Designing a nanobody against an archaeal Ssb-like protein

The starting design is a 126-residue nanobody that rests its three binding loops, CDR1 to CDR3, on strands and loops of the target, an Ssb-like OB-fold single-stranded DNA binding protein from a Candidatus Bathyarchaeota archaeon. All structures and binding outcomes here are computed, not measured.

Target sequence: MPTPQPLEQERYQKKQQIDNLRFGMKGIDVKAKIVEVPPIKPGITRWGTECYVSNAMIADETGSIRLSLWNKQIDKVRVGDEVELTNCSVSRFAGQPQLRLRRKSTMSVINHLQREAS

Starting binder: QVQLQESGGGLVQAGGSLTLSCAVSGLTSSSVRIGWFRQAPGKEREFVAAIIWNIGLTYYTDSVKGRFTISRDNAKNTVFLQMNSLKPEDTAVYYCAADVRLRSGAPSSEGLYDYWGQGTQVTVSS

Co-folded model of the target and the binder:
């Protein structure tokens, strides 16, 4: 019998359901809706550069998880958007699992539930 | 102070329909989850359905999919549970619950919900 490796190479997208995410997982893909984008929290990096974070909440049909959004990522999404995330990792924040975008991760808005003109 | 009040319970014949309402007061944000749970005599309380208020995302336990519909009416601050094709095993006290912190987790986890209503009895006769 063949020894198949990750199914990501097939035409079907490999998706992890949020209920399956565990602390320490990496290289995961998630499709979910943006539930909340809290007010940004400003900060300064070690190099004196301004940074901004929002710990958004995202949800799918199985559950919800926080997603750390940084800087320009925050502006790419609005509440109600459906997003597709690739190459994410699950870390711990305040004792809870949290989804993080890594340097090679992508985030794409694939459907807008709520459209707001600016 | 968040408060939840269920209504709409009663006696209904098998195959019939009933709509439960959960009036919600005291919310300071629309980023909340409202859930319905039920408890039959001698059984553990179980998850039925949930909705995330601001985006309308819904969840259902398998035994009610296709028969029950959860919805909300922003103008009335009310969540509804439309129950169709009722069966005797749907007989229970139905509770409305609110997760106002919108914590990570599955909607079926009772521990996510900070506030609970008093319950309303639904009895389905054969």
């Amino acid at each position: 019998m063949p020894t198949p490796q990750p199914l990501e190479q097939e035409r079907y997208q490999k998706k992890q359901q949020i209920d399956n995410l565990r602390f320490g997982m990496k290289g995961i893909d998630v499709k979910a809706k943006i539930v909340e984008v809290p007010p940004i929290k400003p900060g300064i990096t070690r190099w004196g550069t301004e940074c901004y974070v929002s710990n958004a909440m995202i949800a799918d049909e199985t559950g919800s998880i926080r997603l750390s959004l940084w800087n320009k990522q925050i502006d790419k999404v609005r509440v109600g958007d459906e997003v597709e995330l690739t190459n994410c990792s699950v870390s711990r924040f305040a004792g809870q699992p949290q989804l993080r975008l890594r340097r090679k991760s992508t985030m794409s808005v694939i459907n807008h539930l709520q459209r707001e003109a600016s | 102070q968040v408060q939840l009040q269920e209504s709409g319970g009663g006696l209904v014949q098998a195959g019939g329909s009933l709509t439960l309402s959960c009036a919600v007061s005291g919310l300071t944000s629309s980023s909340v989850r409202i859930g319905w749970f039920r408890q039959a005599p001698g059984k553990e309380r179980e998850f039925v359905a949930a909705i995330i208020w601001n985006i309308g995302l819904t969840y259902y336990t398998d035994s009610v999919k296709g028969r029950f519909t959860i919805s909300r009416d922003n103008a009335k601050n009310t969540v509804f549970l439309q129950m169709n094709s009722l069966k005797p095993e749907d007989t229970a006290v139905y509770y409305c619950a609110a997760d106002v912190r919108l914590r990570s987790g599955a909607p079926s986890s009772e521990g996510l919900y900070d506030y609970w209503g008093q319950g309303t009895q639904v009895t389905v006769s054969s």

Numbering runs sequentially along each chain, not by an antibody scheme. CDR1 meets target E36 and S64. CDR2 covers target K33, V35 and A59 to T62, while CDR3 reaches target V35, M57, S64 and R66. Each variant is made from, and compared with, the best design so far, and only improvements carry forward.

Binder G105, in CDR3, shares a backbone-to-backbone hydrogen bond with target S64. Is the nanobody predicted to bind better with G105L?

Prediction: No, worse. The variant cannot be placed reliably on the target. Leucine may be too bulky where the two backbones approach.

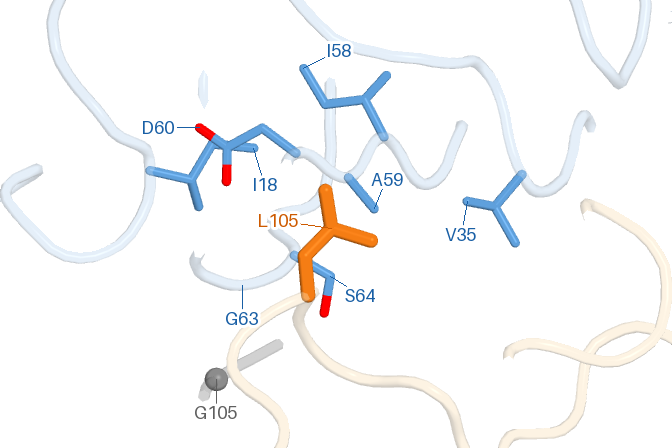
G105L laid onto the earlier design's pose near target G63 and S64, with the old residue gray, the new one orange and target residues blue. Throughout, dashed lines are the polar contacts of just the one model drawn; the text goes by what most predictions agree on, which may be fewer bonds.

Binder L102, in CDR3, rests against target V35 and M57. Is L102M tolerated without loss of predicted affinity?

Prediction: Yes, and modelled affinity even improves, so L102M is kept. Methionine touches the same residues, and its flexible, unbranched chain may fit this hydrophobic patch more comfortably.

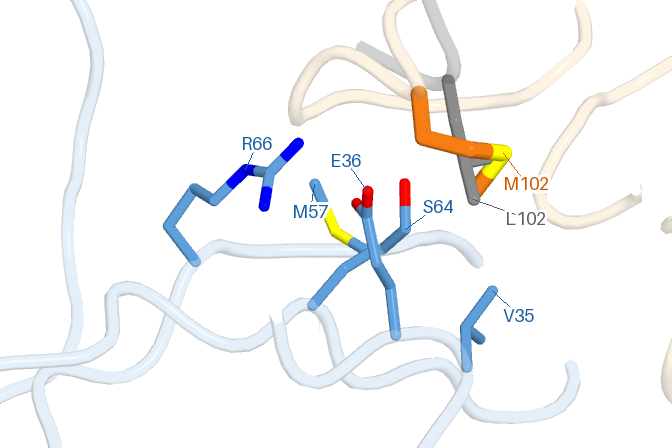
L102M beside target V35 and M57.

Binder R103 and G105 both hydrogen-bond to target S64 through their backbones. How does computed binding shift, if at all, with R103G+G105S?

Prediction: It shifts downward. Both positions still bond to S64, and binder S104 gains contact with target P97, so the contacts offer no clear explanation. Altered loop flexibility is possible, but neither mutation can be singled out.

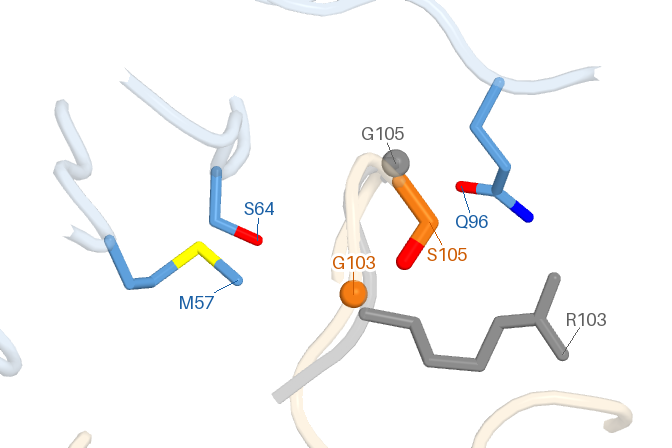
R103G+G105S with target M57, S64 and Q96.

Binder Y59, in CDR2, hydrogen-bonds to the backbone of target D60 and lies against D60, E61 and T62. Does Y59F hurt or help predicted binding?

Prediction: It hurts. Phenylalanine lacks the hydroxyl, loses the bond and touches only E61. The hydroxyl probably holds the ring along this stretch of the target.

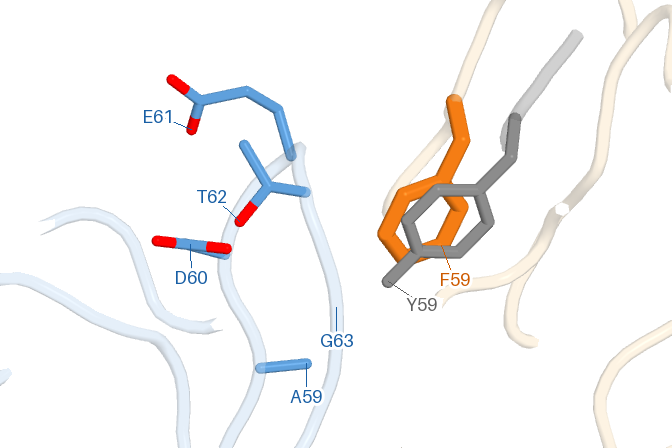
Y59F beside target D60, E61 and T62.

In the design carrying L102M, binder G105 still bonds to target S64 through its backbone. Is G105L expected to make this version stickier?

Prediction: No, far less sticky. Again no dependable binding arrangement emerges, which suggests that methionine at 102 makes no room for leucine here.

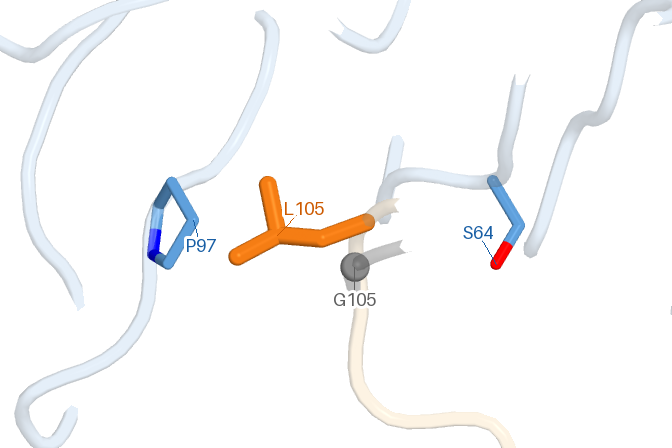
G105L with target S64 and P97.

Binder S104, in CDR3, hydrogen-bonds to the backbone of target R66. Is the nanobody predicted to bind better with S104Y?

Prediction: Yes, better, and S104Y joins L102M. Tyrosine nestles against target I18, I65 and P97 and hydrogen-bonds to the backbones of I18 and L21, while its own backbone bonds to target Q96. A ring that covers hydrophobic surface and carries a polar tip apparently outweighs the loss of the R66 bond and of backbone bonds from binder R103 and G105 to target S64.

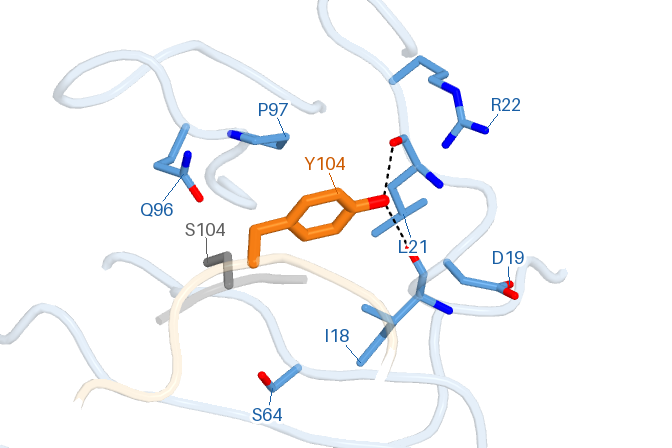
S104Y among target I18, L21, Q96 and P97.

Binder Y104 now spans target I18, L21, I65, Q96 and P97. Is Y104G tolerated without loss of modelled affinity?

Prediction: No, much of the predicted affinity is lost, and the binder's placement becomes uncertain. Glycine removes both ring and hydroxyl, and may also loosen the loop.

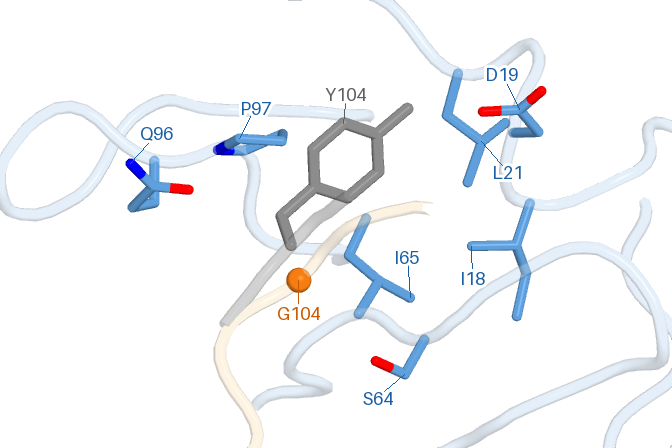
Y104G with target I18, L21, I65 and P97.

Binder R33, in CDR1, hydrogen-bonds to target S64, while binder Y104 covers target I18, I65 and P97. How does computed binding shift, if at all, with R33A+Y104S?

Prediction: It shifts sharply downward. Alanine makes no lasting contact. Serine touches I65 and P97 and bonds to the P97 backbone, but does not reach target I18 or L21. Both shortened side chains may contribute.

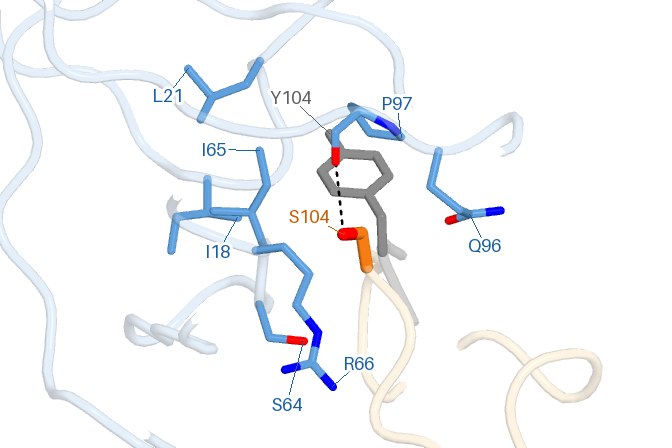
The Y104S mutation near target I18, I65 and P97.

Binder N54, in CDR2, hydrogen-bonds to the backbone of target V35, as binder Y104 does to those of target I18 and L21. Does N54Y+Y104N hurt or help predicted binding?

Prediction: It hurts greatly, and no trustworthy complex emerges. Swapping these residues probably leaves their polar groups at unsuitable distances from the target, though the two effects cannot be separated.

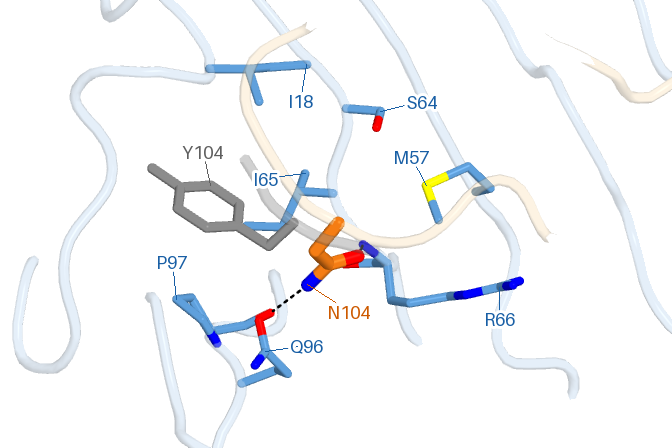
The Y104N mutation with target I18, I65 and P97.

Binder L57, in CDR2, sits against target A59 and D60. Is L57R expected to make the binder stickier?

Prediction: No, far less sticky. The binder finds no convincing position, despite the acidic target residues nearby. The site probably suits compact hydrophobic packing more than a long, charged chain.

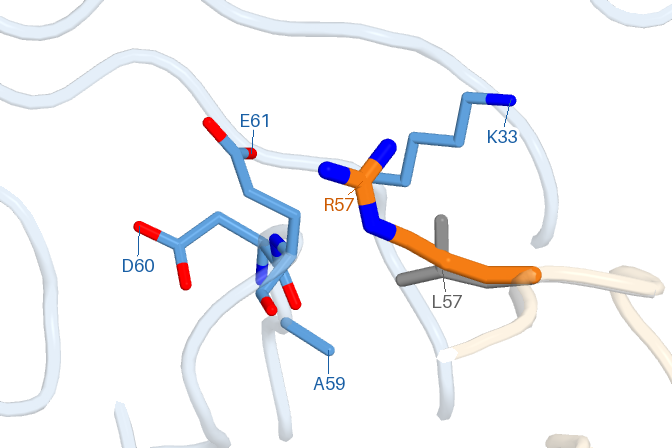
L57R laid onto the earlier design's pose near target K33, A59, D60 and E61.

Binder S31, in CDR1, touches target E36. Is the nanobody predicted to bind better with S31T?

Prediction: No, worse. Threonine adds a methyl group and still touches E36, so the contacts leave the decline unexplained.

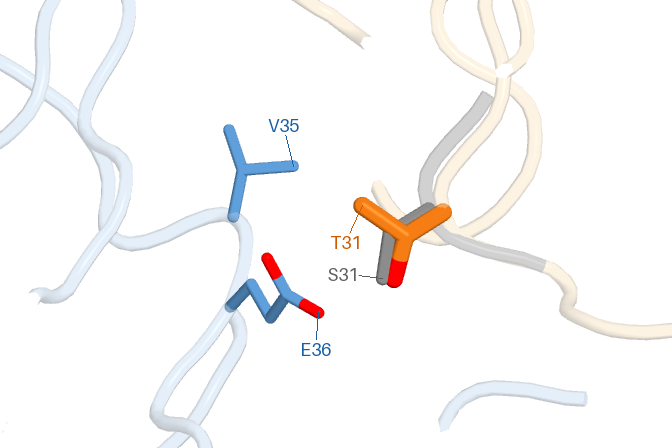
S31T beside target V35 and E36.

In the best design so far, binder G105 only grazes target G63 and S64. Is G105D tolerated without loss of predicted affinity?

Prediction: No, modelled affinity drops steeply. Aspartate makes the same faint contacts and binder M102 gains packing against target V35, so the contacts do not explain the drop. The loop may need backbone angles that glycine adopts most easily.

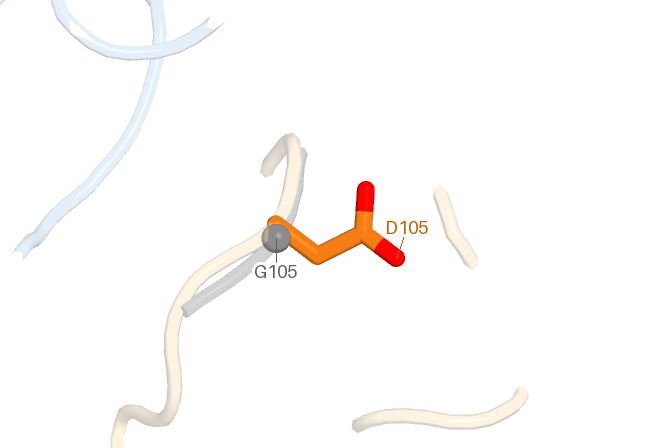
G105D, with no target residue near enough to be drawn.

The ring of binder Y104 lies against target I18, I65 and P97. How does computed binding shift, if at all, with Y104I?

Prediction: It shifts far downward. Isoleucine keeps only the I65 contact and none of tyrosine's hydrogen bonds. Binder R103 regains its bond to target S64, but binder S31 leaves target E36. Hydrophobicity alone seems insufficient without tyrosine's reach and hydroxyl.

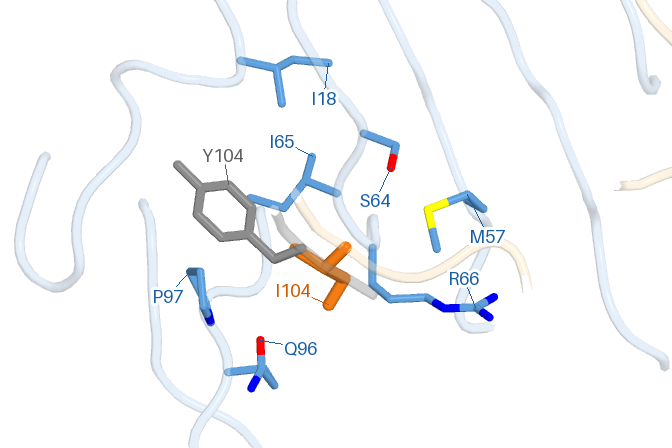
Y104I with target I18, I65 and P97.

Binder N54 offers its small amide to the backbone of target V35. Does N54M hurt or help predicted binding?

Prediction: It hurts badly. Methionine gives up that hydrogen bond and leans on target V79. Binder R103 and G105 recover their bonds to target S64, while binder Y104 loses its bond to target Q96. Nonpolar contact appears a poor substitute for the bond to this strand.

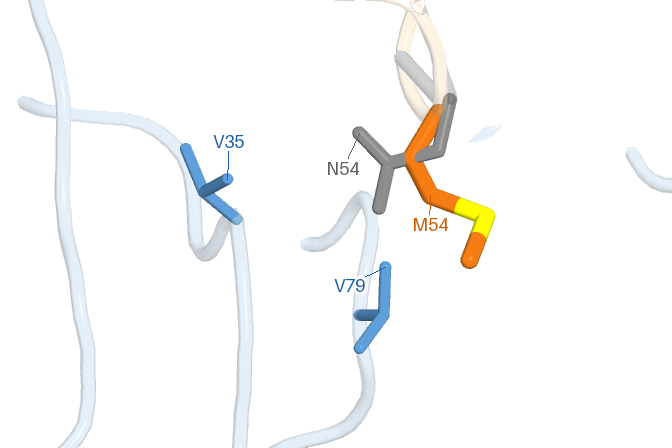
N54M with target V35 and V79.

Binder M102 rests on target M57 in the best design so far. Is M102Q expected to make the binder stickier?

Prediction: No, less sticky. Glutamine still touches M57, binder G105 regains its bond to target S64, and binder Y104 loses its bond to target Q96. Although similar in length, a polar amide probably suits this greasy surface less well.

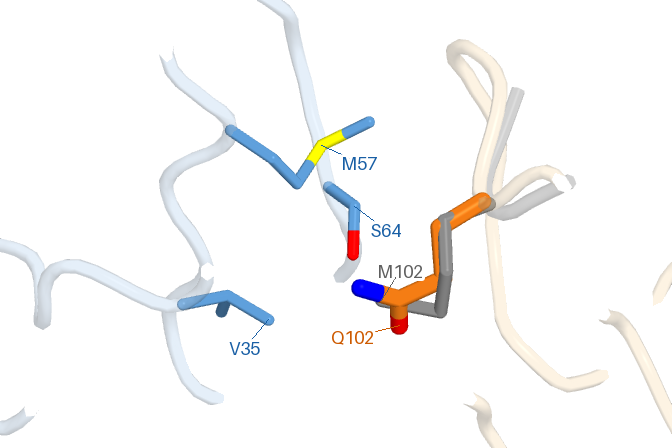
M102Q near target V35, M57 and S64.

Binder R33 hydrogen-bonds to target S64, and binder N54 to the backbone of target V35. Is the nanobody predicted to bind better with R33Y+N54F?

Prediction: No, worse. Tyrosine preserves the S64 bond, while phenylalanine trades the V35 bond for contact with target V79. Binder S31, M102 and R103 gain interactions with target E36, V35 and S64, respectively. The resemblance to N54M points toward the missing V35 bond, but this pair does not isolate either mutation.

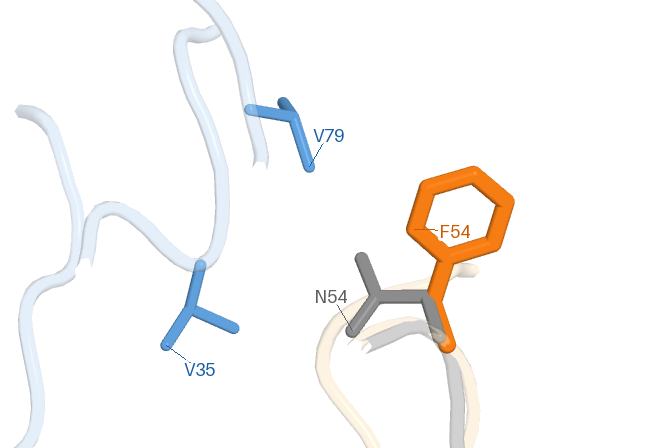
The N54F mutation with target V35 and V79.

Binder S30, in CDR1, and D99, in CDR3, make no consistent contact with the target. Is S30D+D99E tolerated without loss of predicted affinity?

Prediction: Yes, and computed affinity even improves, so both are kept. Neither new residue holds a target contact. Binder R103 and G105 recover their backbone bonds to target S64, while binder Y104 loses its bond to target I18. An indirect effect on loop shape or charge is plausible, and the credit cannot be divided.

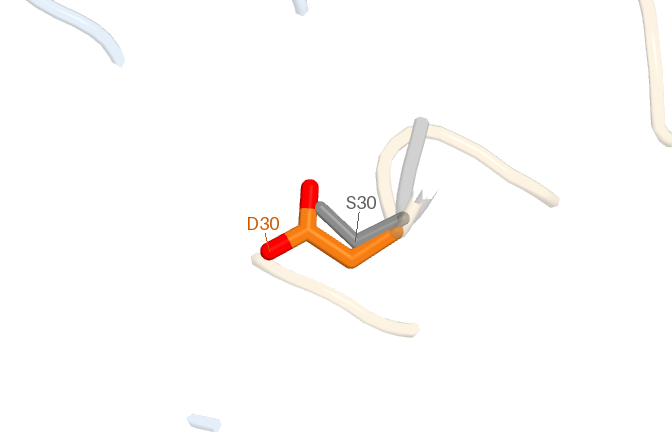
The S30D mutation, with no target residue near enough to be drawn.

The best design overall carries S30D+D99E+L102M+S104Y. It is predicted to bind far better than the start, with a confidently modelled interface.

Final binder: QVQLQESGGGLVQAGGSLTLSCAVSGLTSDSVRIGWFRQAPGKEREFVAAIIWNIGLTYYTDSVKGRFTISRDNAKNTVFLQMNSLKPEDTAVYYCAAEVRMRYGAPSSEGLYDYWGQGTQVTVSS

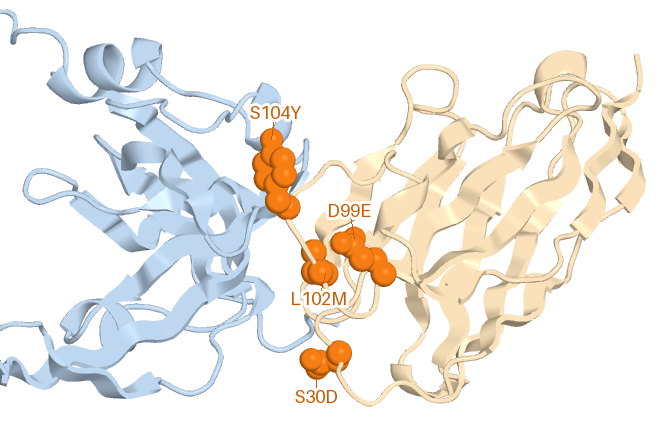
The whole final complex, target pale blue and binder pale orange, with the side chains changed by S30D+D99E+L102M+S104Y as orange spheres.

Against this target, the predictions favor a CDR3 with tyrosine at 104, whose ring and hydroxyl combine packing with polar reach. In the final model it lies on target I65 and P97 and hydrogen-bonds to target R22 and the L21 backbone. They also favor flexible, hydrophobic methionine at 102 against target V35 and M57, and glycine at 105, whose backbone joins that of binder R103 in bonding to target S64.

In CDR2, the predictions favor N54 and Y59 for hydrogen bonds to the target backbone at V35 and D60, and nonpolar L57 against target A59 and D60. Binder I52 and I55 cover target V35 but are untested. In CDR1, serine is preferred to threonine at 31, while the case for R33, like that for binder D30 and E99 outside the contact surface, rests only on paired mutations. The models argue against adding a side chain at 105, shrinking 104, putting arginine at 57 or glutamine at 102, and trading the polar groups at 54 and 59 for nonpolar ones.